# Fitting an antibody to ribosomal protein bL12

How does an antibody grip a surface where greasy side chains lie among charged ones? This site on large ribosomal subunit protein bL12, from Streptomyces antibioticus, mixes leucine, valine and alanine with glutamate and lysine. Covering the nonpolar groups risks stripping water from their charged neighbors.

Target sequence: MALTQDELLAEFEGMTLIQLSEFVKAFEEKFDVTAAAAAPVVVAGGAAGGAAAEAEEEKDEFDVILTGAGDKKIQVIKVVRELTSLGLKEAKDLVDGTPKPVLEKVNKEAADKAAEALKGAGASVEVK

Starting antibody Fv: VH: QVQLVQSGAEVQKPGASVKVSCKASGYIFTDRIINWVRQATGQGLEWMGWMVPKYDITGYAQKFQGRVTLTRNTSISTAYMELTSLRSEDTAVYYCATPRPLDYEPLTTLHYWGQGTLVTVSS VL: DIQLTQSPSSLSASVGDSVTITCRASQGIGKDLAWYQQRPGKVPEVLIYAASNLESGVPSRFSGSGSGTDFTLTISSLQPEDVATYYCQKHKLNRYTFGQGTRLEIK

Folding the sequences together gives this model.
């Protein structure tokens, strides 16, 4: 049974600025996200917005590294071509020469989508 | 034969938004990334961002983060660039461009360009 | 990101001259550099990729050289149709940067 949004907000209203800041940090850590990209949630007293802003400095740029092609090399090559626009030979050479970057300096969402596409084709992928 | 055909010129007021389309033909739209580049009159080329049509993956140059949105409709092989909160400095020709595969490991150049779309921002 | 600085910003030369345009990267980029030509009223076209490789259909009077941070484009025996603005560009994966351009005119 999940709490409603209103019930969650009521709990946050009872928190000090320091407590809320610590919660936001724990939330970001648990879900591997950063609140810096989202608009601050305004609560009574406005405390959450300020605390979230100070939690900045989490990694916001990622590289997508292909570490292995697995058993479905042809499918991995196809996904690499779709992500990079490489020709068939260049994409095959990238896949054969792992570990290799496929995308560089992308945000978390882009990195996760690319990694999911590559893993769905059977690849081993590292986001770092 | 690869072609990128863009929508027509636009005139907008400061604070408005503009959406430029780029219709691709001569290749499978979802096979290649598409880039957006602008050029103010008498000025240099400025990269804005890129999009992977197959997976709806986008990335933006830092200067345009928060103001530019890249989308696509794969059923009609069309990419879109929307720029919001327009200023007079946004007056430029906007291009879509796509790379041609090269023999070299993940090196891409912008080989095919749309004809350009002039966006004029004036009060 | 990496900045590319071209020199000169503009130049004027005569038909038959040899001209050199330079591009300097703010940090090393290996050979991940392309040169583009943009003729007046036209879209940019690739001349050189990977620092020194001539694109198919480009006249052999164009050549590129360099690696790391310092790159050059050379036009030997300048022709009237070479009136254009020339751009260098870093091309590696999904990140692109253009130089500010060099305008070439014929006297």

Every structure and outcome here reflects a prediction model's view of the interface, not a laboratory measurement. Binder residues are marked HC (heavy chain) or LC (light chain), numbered sequentially along each; unmarked residues are the target's. Each variant is compared with the working design, the best so far.

## HC Val52 to Pro, LC Lys92 to Gly

HC Val52, in CDR-H2, rests against Leu83; LC Lys92, in CDR-L3, forms a salt bridge with Glu104. With both mutations, would predicted binding suffer?

Result: No, it is expected to hold about steady, and the working design stays. HC Pro52 still meets Leu83, while LC Gly92 only grazes Leu86. LC Arg95 now pairs with Glu104, perhaps compensating.

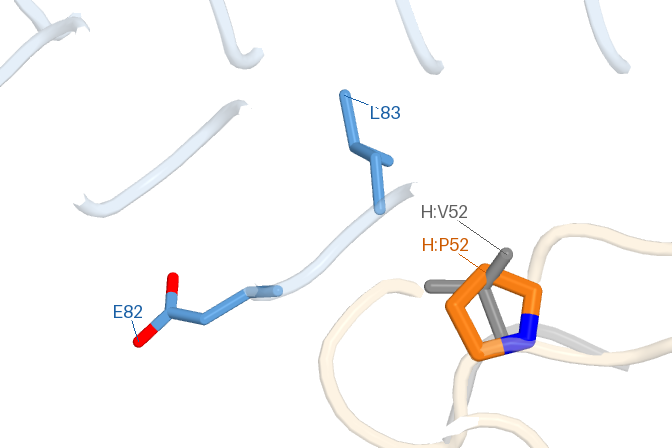
HC Val52 to Pro near Glu82 and Leu83, with the old side chain gray, the new one orange and target residues blue. These views use one predicted model apiece and draw its polar contacts as dashes; the discussion ignores those that don't recur across predictions.

## HC Ile57 to Phe

HC Ile57, in CDR-H2, lies against the helix bearing Ala110, Lys113 and Ala114. If it becomes phenylalanine, which way does predicted binding move?

Result: Most likely far downward. No reliable pose emerges, so the new contacts are unknown. A rigid ring may be too bulky here.

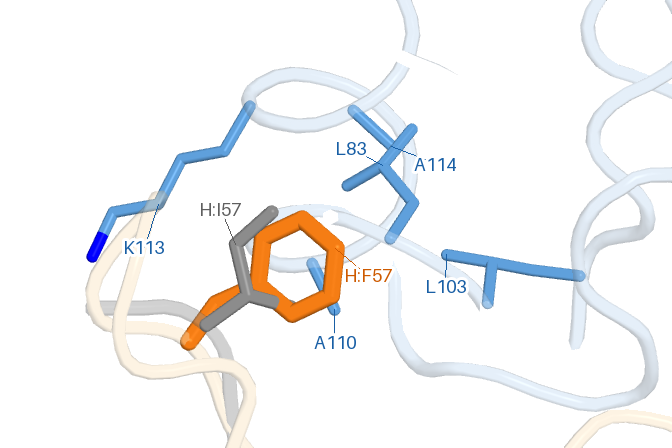
HC Ile57 to Phe, laid onto the earlier pose, near Ala110, Lys113 and Ala114.

## HC Ile57 to Tyr, HC Pro101 to Asp

HC Ile57 meets that same helix; HC Pro101, in CDR-H3, has no lasting contact. Claim: this variant is a better predicted binder. Agree or disagree?

Result: Disagree; it is predicted to bind far worse, again without a dependable pose. Crowding by the ring is plausible, though HC Asp101 may contribute.

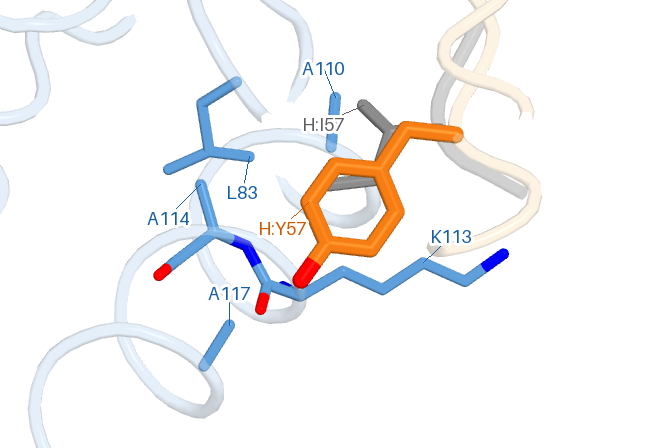
HC Ile57 to Tyr, laid onto the earlier pose, near Ala110, Lys113 and Ala114.

## HC Tyr55 to Pro

HC Tyr55, in CDR-H2, touches Val79, Glu82, Leu83 and Ala117 and hydrogen-bonds to Glu82. What does proline do to predicted binding?

Result: It severely impairs modelled binding. HC Pro55 keeps only Leu83 and Ala117, and LC Leu93 loses Pro101 and Val102. Tyrosine probably suits this mixed patch by offering both a ring and a hydroxyl.

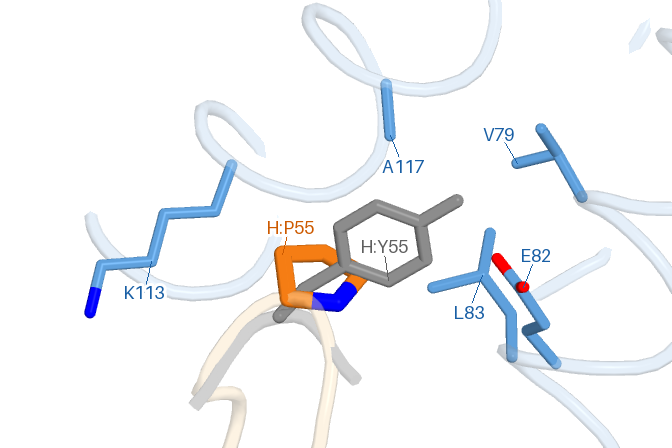
HC Tyr55 to Pro near Val79, Glu82, Leu83 and Ala117.

## HC Asp103 to Glu, HC His111 to Tyr

Neither original CDR-H3 residue touches the target consistently. What happens to predicted binding in this variant?

Result: It likely goes up, and both mutations enter the working design. HC Glu103 just brushes Arg81, HC Tyr111 makes no lasting contact, and LC Lys92 loses its salt bridge. These contacts do not explain the gain.

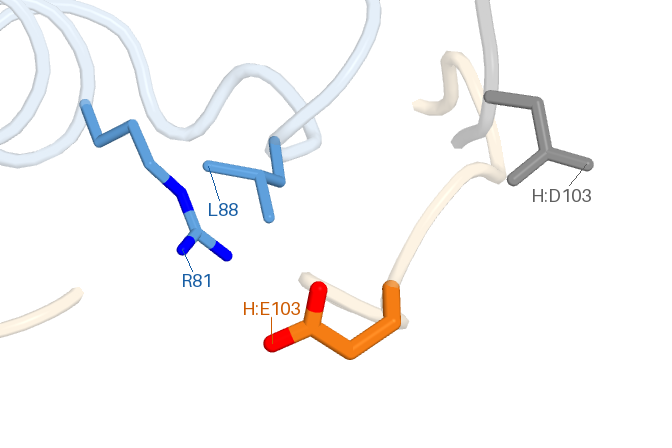
HC Asp103 to Glu near Arg81 and Leu88, with the old binder laid onto the new pose.

## HC Val52 to His, HC Pro101 to Gly, LC Asn94 to Met

HC Val52 meets Leu83, and HC Pro101 now skims Arg81 and Ser85. LC Asn94, in CDR-L3, touches Leu103 and hydrogen-bonds to the Glu104 backbone. What happens to predicted binding with these mutations?

Result: It probably deteriorates sharply. HC His52 hydrogen-bonds to the Glu82 backbone, HC Gly101 loses contact, and LC Met94 lies against Thr84 and Leu103. The pose shifts, and HC Ile33 leaves Ser85. Methionine cannot replace asparagine's side-chain hydrogen bonding, which may be part of the cost.

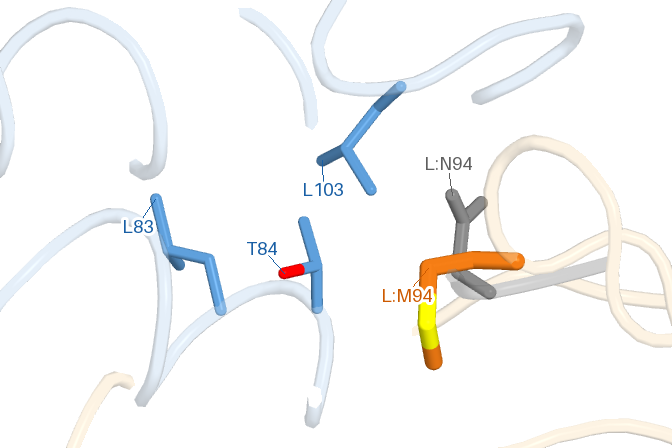
LC Asn94 to Met near Leu83, Thr84 and Leu103, with the old binder laid onto the new pose.

## HC Tyr55 to Ile, HC Pro106 to Ala, LC Leu93 to Asp

HC Tyr55 covers the Glu82 patch, and HC Pro106, in CDR-H3, touches Glu90. LC Leu93, in CDR-L3, lies across strand residues Pro101, Val102 and Glu104. Would predicted binding suffer?

Result: Yes, it is expected to suffer badly. The binder shifts: HC Ile55 touches Leu83, Lys113, Ala114 and Ala117 but misses Glu82, and HC Ala106 loses contact. LC Asp93 trades nonpolar packing for likely repulsion from Glu104. Any of these could contribute.

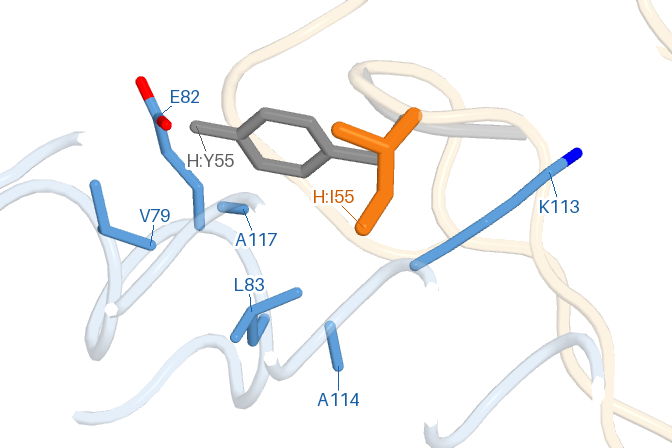
HC Tyr55 to Ile near Glu82, Leu83, Lys113 and Ala117.

## LC Lys92 to Tyr

LC Lys92 has no stable partner in the working design. If it becomes tyrosine, which way does predicted binding move?

Result: Upward, most likely, and the mutation is kept. LC Tyr92 only grazes Pro101 and Glu104, but the pose shifts. LC Asn94 leaves Leu103 and hydrogen-bonds to the Leu83 backbone, while HC Ile33 loses its hydrogen bond to Ser85. The benefit may come from this reseating.

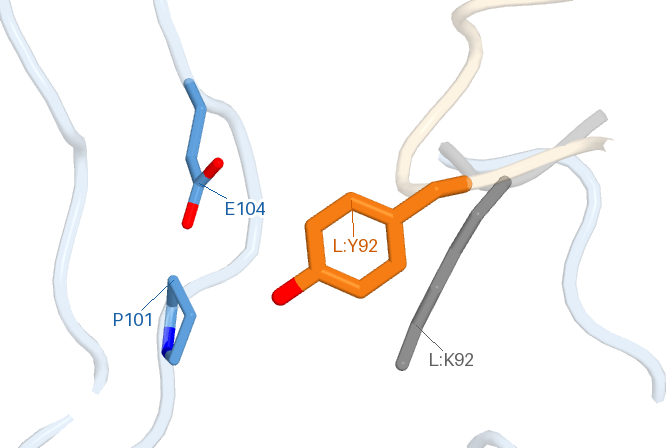
LC Lys92 to Tyr near Pro101 and Glu104.

## HC Ile33 to Phe, LC Tyr92 to Met, LC Arg95 to Glu

HC Ile33, in CDR-H1, touches Thr84. In CDR-L3, LC Tyr92 skims Pro101 and Glu104, and LC Arg95 rests against Lys105. Claim: this variant improves predicted binding. Agree or disagree?

Result: Disagree; it is predicted to bind much worse. HC Phe33 adds contact with Ser85, but LC Met92 only brushes Leu86, and LC Glu95 finds no partner despite complementing Lys105 in charge. LC Leu93 loses Pro101 and Val102, suggesting a weakened hold on the strand.

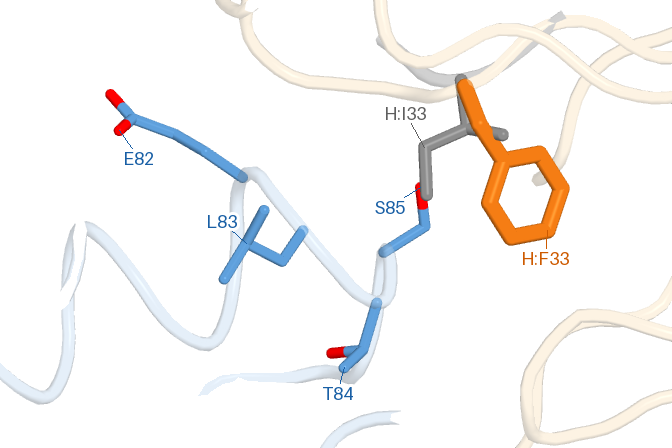
HC Ile33 to Phe near Thr84 and Ser85.

## HC Tyr104 to Asp

HC Tyr104, in CDR-H3, makes no persistent contact. What does aspartate do to predicted binding?

Result: It leaves modelled binding about unchanged and is not kept. HC Asp104 also lacks a partner, so this position probably contributes little.

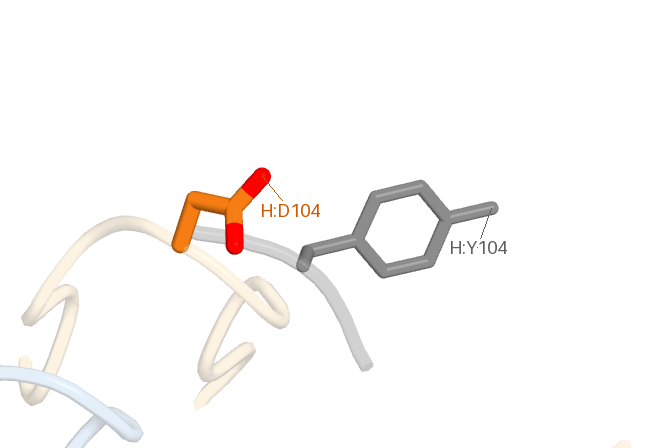
HC Tyr104 to Asp, with the old binder laid onto the new pose and no target residue close enough to draw.

## HC Ile57 to Trp, HC Pro106 to Asn, LC Asn94 to Thr

HC Ile57 meets Ala110, Lys113 and Ala114, and HC Pro106 meets Glu90. LC Asn94 touches Thr84 and hydrogen-bonds to the Leu83 and Ser85 backbone. What happens to predicted binding?

Result: It likely falls steeply, and the model cannot place the binder confidently. This fits a poor tolerance for rings at HC position 57, although the other mutations may share the blame.

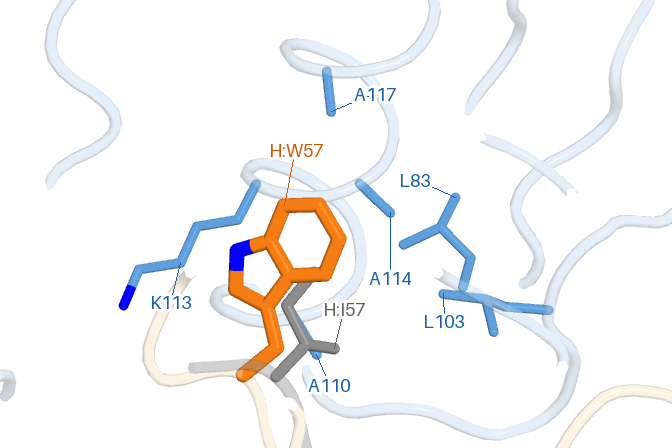
HC Ile57 to Trp near Ala110, Lys113 and Ala114.

## HC Leu102 to Glu, LC Asn94 to Asp

HC Leu102, in CDR-H3, rests against Arg81; LC Asn94 holds the Leu83 and Ser85 backbone. What happens to predicted binding when the binder carries both acids?

Result: It probably deteriorates greatly. The pose shifts, HC Glu102 forms no salt bridge with Arg81, and LC Asp94 ends up against Glu104. Repulsion there and the lost backbone hydrogen bonds are plausible causes.

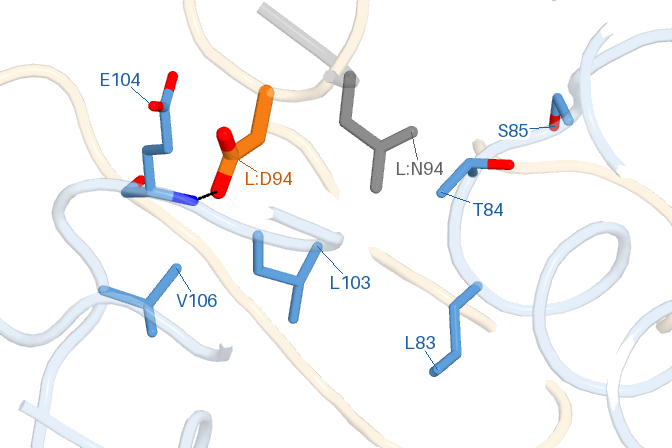
LC Asn94 to Asp near Leu83, Thr84, Ser85 and Glu104.

## HC Tyr55 to Pro, in the updated design

HC Tyr55 now touches Glu82, Leu83 and Ala117, still hydrogen-bonding to Glu82. Would proline make predicted binding suffer in this setting?

Result: Yes, it is expected to suffer, though less drastically than before. HC Pro55 touches only Leu83. The salt bridges from HC Lys54 to Glu82 and HC Asp56 to Lys113 disappear, suggesting that tyrosine also helps position its neighbors.

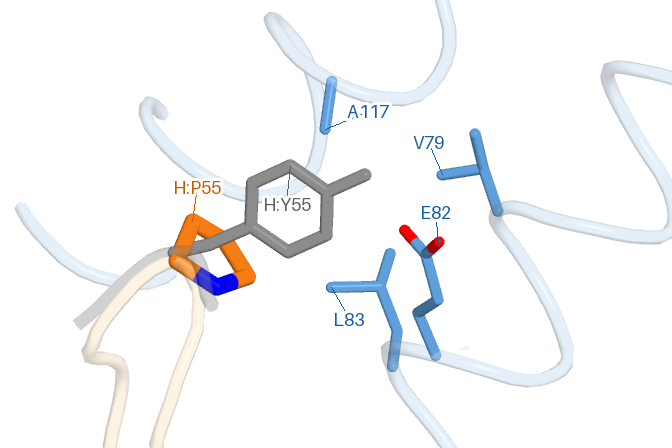
HC Tyr55 to Pro near Glu82, Leu83 and Ala117.

## HC Val52 to Asn, HC Thr58 to Ala, HC Pro99 to Ile

HC Val52 meets Leu83. HC Thr58, in CDR-H2, grazes Val106 and Ala110, and HC Pro99, in CDR-H3, grazes Ser85. With these mutations, which way does predicted binding move?

Result: Most likely upward, and all three are kept. HC Asn52 hydrogen-bonds to the Glu82 backbone, while the other two retain their light contacts. HC Lys54 loses its salt bridge, and HC Ile57 leaves Ala114. The new hydrogen bond may help, but HC His52 makes one too in a losing variant, so credit remains unassigned.

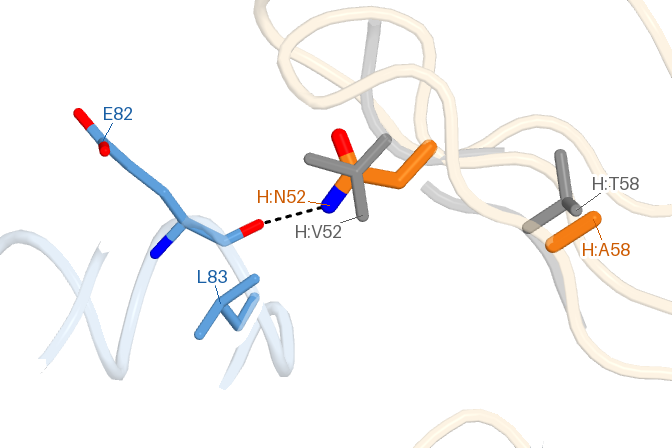
HC Val52 to Asn and HC Thr58 to Ala, with Glu82 and Leu83 drawn.

## HC Tyr55 to Trp, LC His91 to Leu, LC Leu93 to Phe

HC Tyr55 hydrogen-bonds to Glu82 and touches Leu83 and Ala117. In CDR-L3, LC His91 brushes Thr84, and LC Leu93 spans Pro101, Val102 and Glu104. Claim: this variant is a better predicted binder. Agree or disagree?

Result: Disagree; modelled binding is far worse. HC Trp55 keeps Leu83 and Ala117 but loses Glu82, LC Leu91 makes no stable contact, and LC Phe93 loses Val102. Extra bulk apparently cannot replace a specific fit.

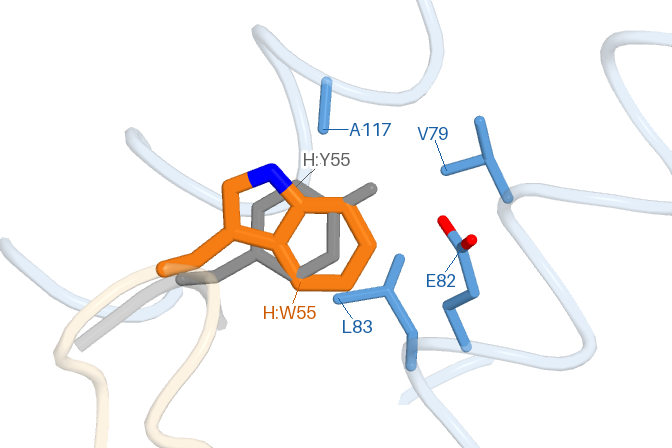
HC Tyr55 to Trp near Glu82, Leu83 and Ala117.

## What this target wants

The best design carries HC Val52 to Asn, HC Thr58 to Ala, HC Pro99 to Ile, HC Asp103 to Glu, HC His111 to Tyr and LC Lys92 to Tyr. It is predicted to bind far better than the start, with a confidently modelled interface.

Final sequence: VH: QVQLVQSGAEVQKPGASVKVSCKASGYIFTDRIINWVRQATGQGLEWMGWMNPKYDIAGYAQKFQGRVTLTRNTSISTAYMELTSLRSEDTAVYYCATIRPLEYEPLTTLYYWGQGTLVTVSS VL: DIQLTQSPSSLSASVGDSVTITCRASQGIGKDLAWYQQRPGKVPEVLIYAASNLESGVPSRFSGSGSGTDFTLTISSLQPEDVATYYCQKHYLNRYTFGQGTRLEIK

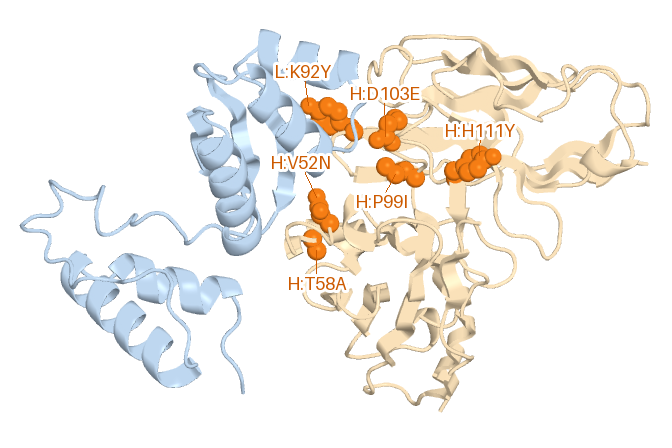
The final complex, with the target pale blue, the binder pale orange and side chains that differ from the start as orange spheres.

The predictions favor a CDR-H2 that bridges two helices. HC Tyr55 supplies a ring for Leu83 and Ala117 and a hydroxyl for Glu82, while HC Ile57 offers a compact aliphatic side chain to Ala110 and Lys113. Nearby, HC Trp50 covers Leu103 and Val106, HC Asn52 bonds to the Glu82 backbone, and HC Asp56 pairs with Lys113.

In CDR-L3, they favor tyrosine at LC position 92, leucine at 93 against the strand, and a neutral amide at 94 for the Leu83 backbone. Only the first of these is tested alone.

They disfavor rings at HC position 57, replacing HC Tyr55 and, on evidence from combined mutations, acids near Glu104. Individual salt bridges appear more expendable than close packing and well-placed hydrogen bonds.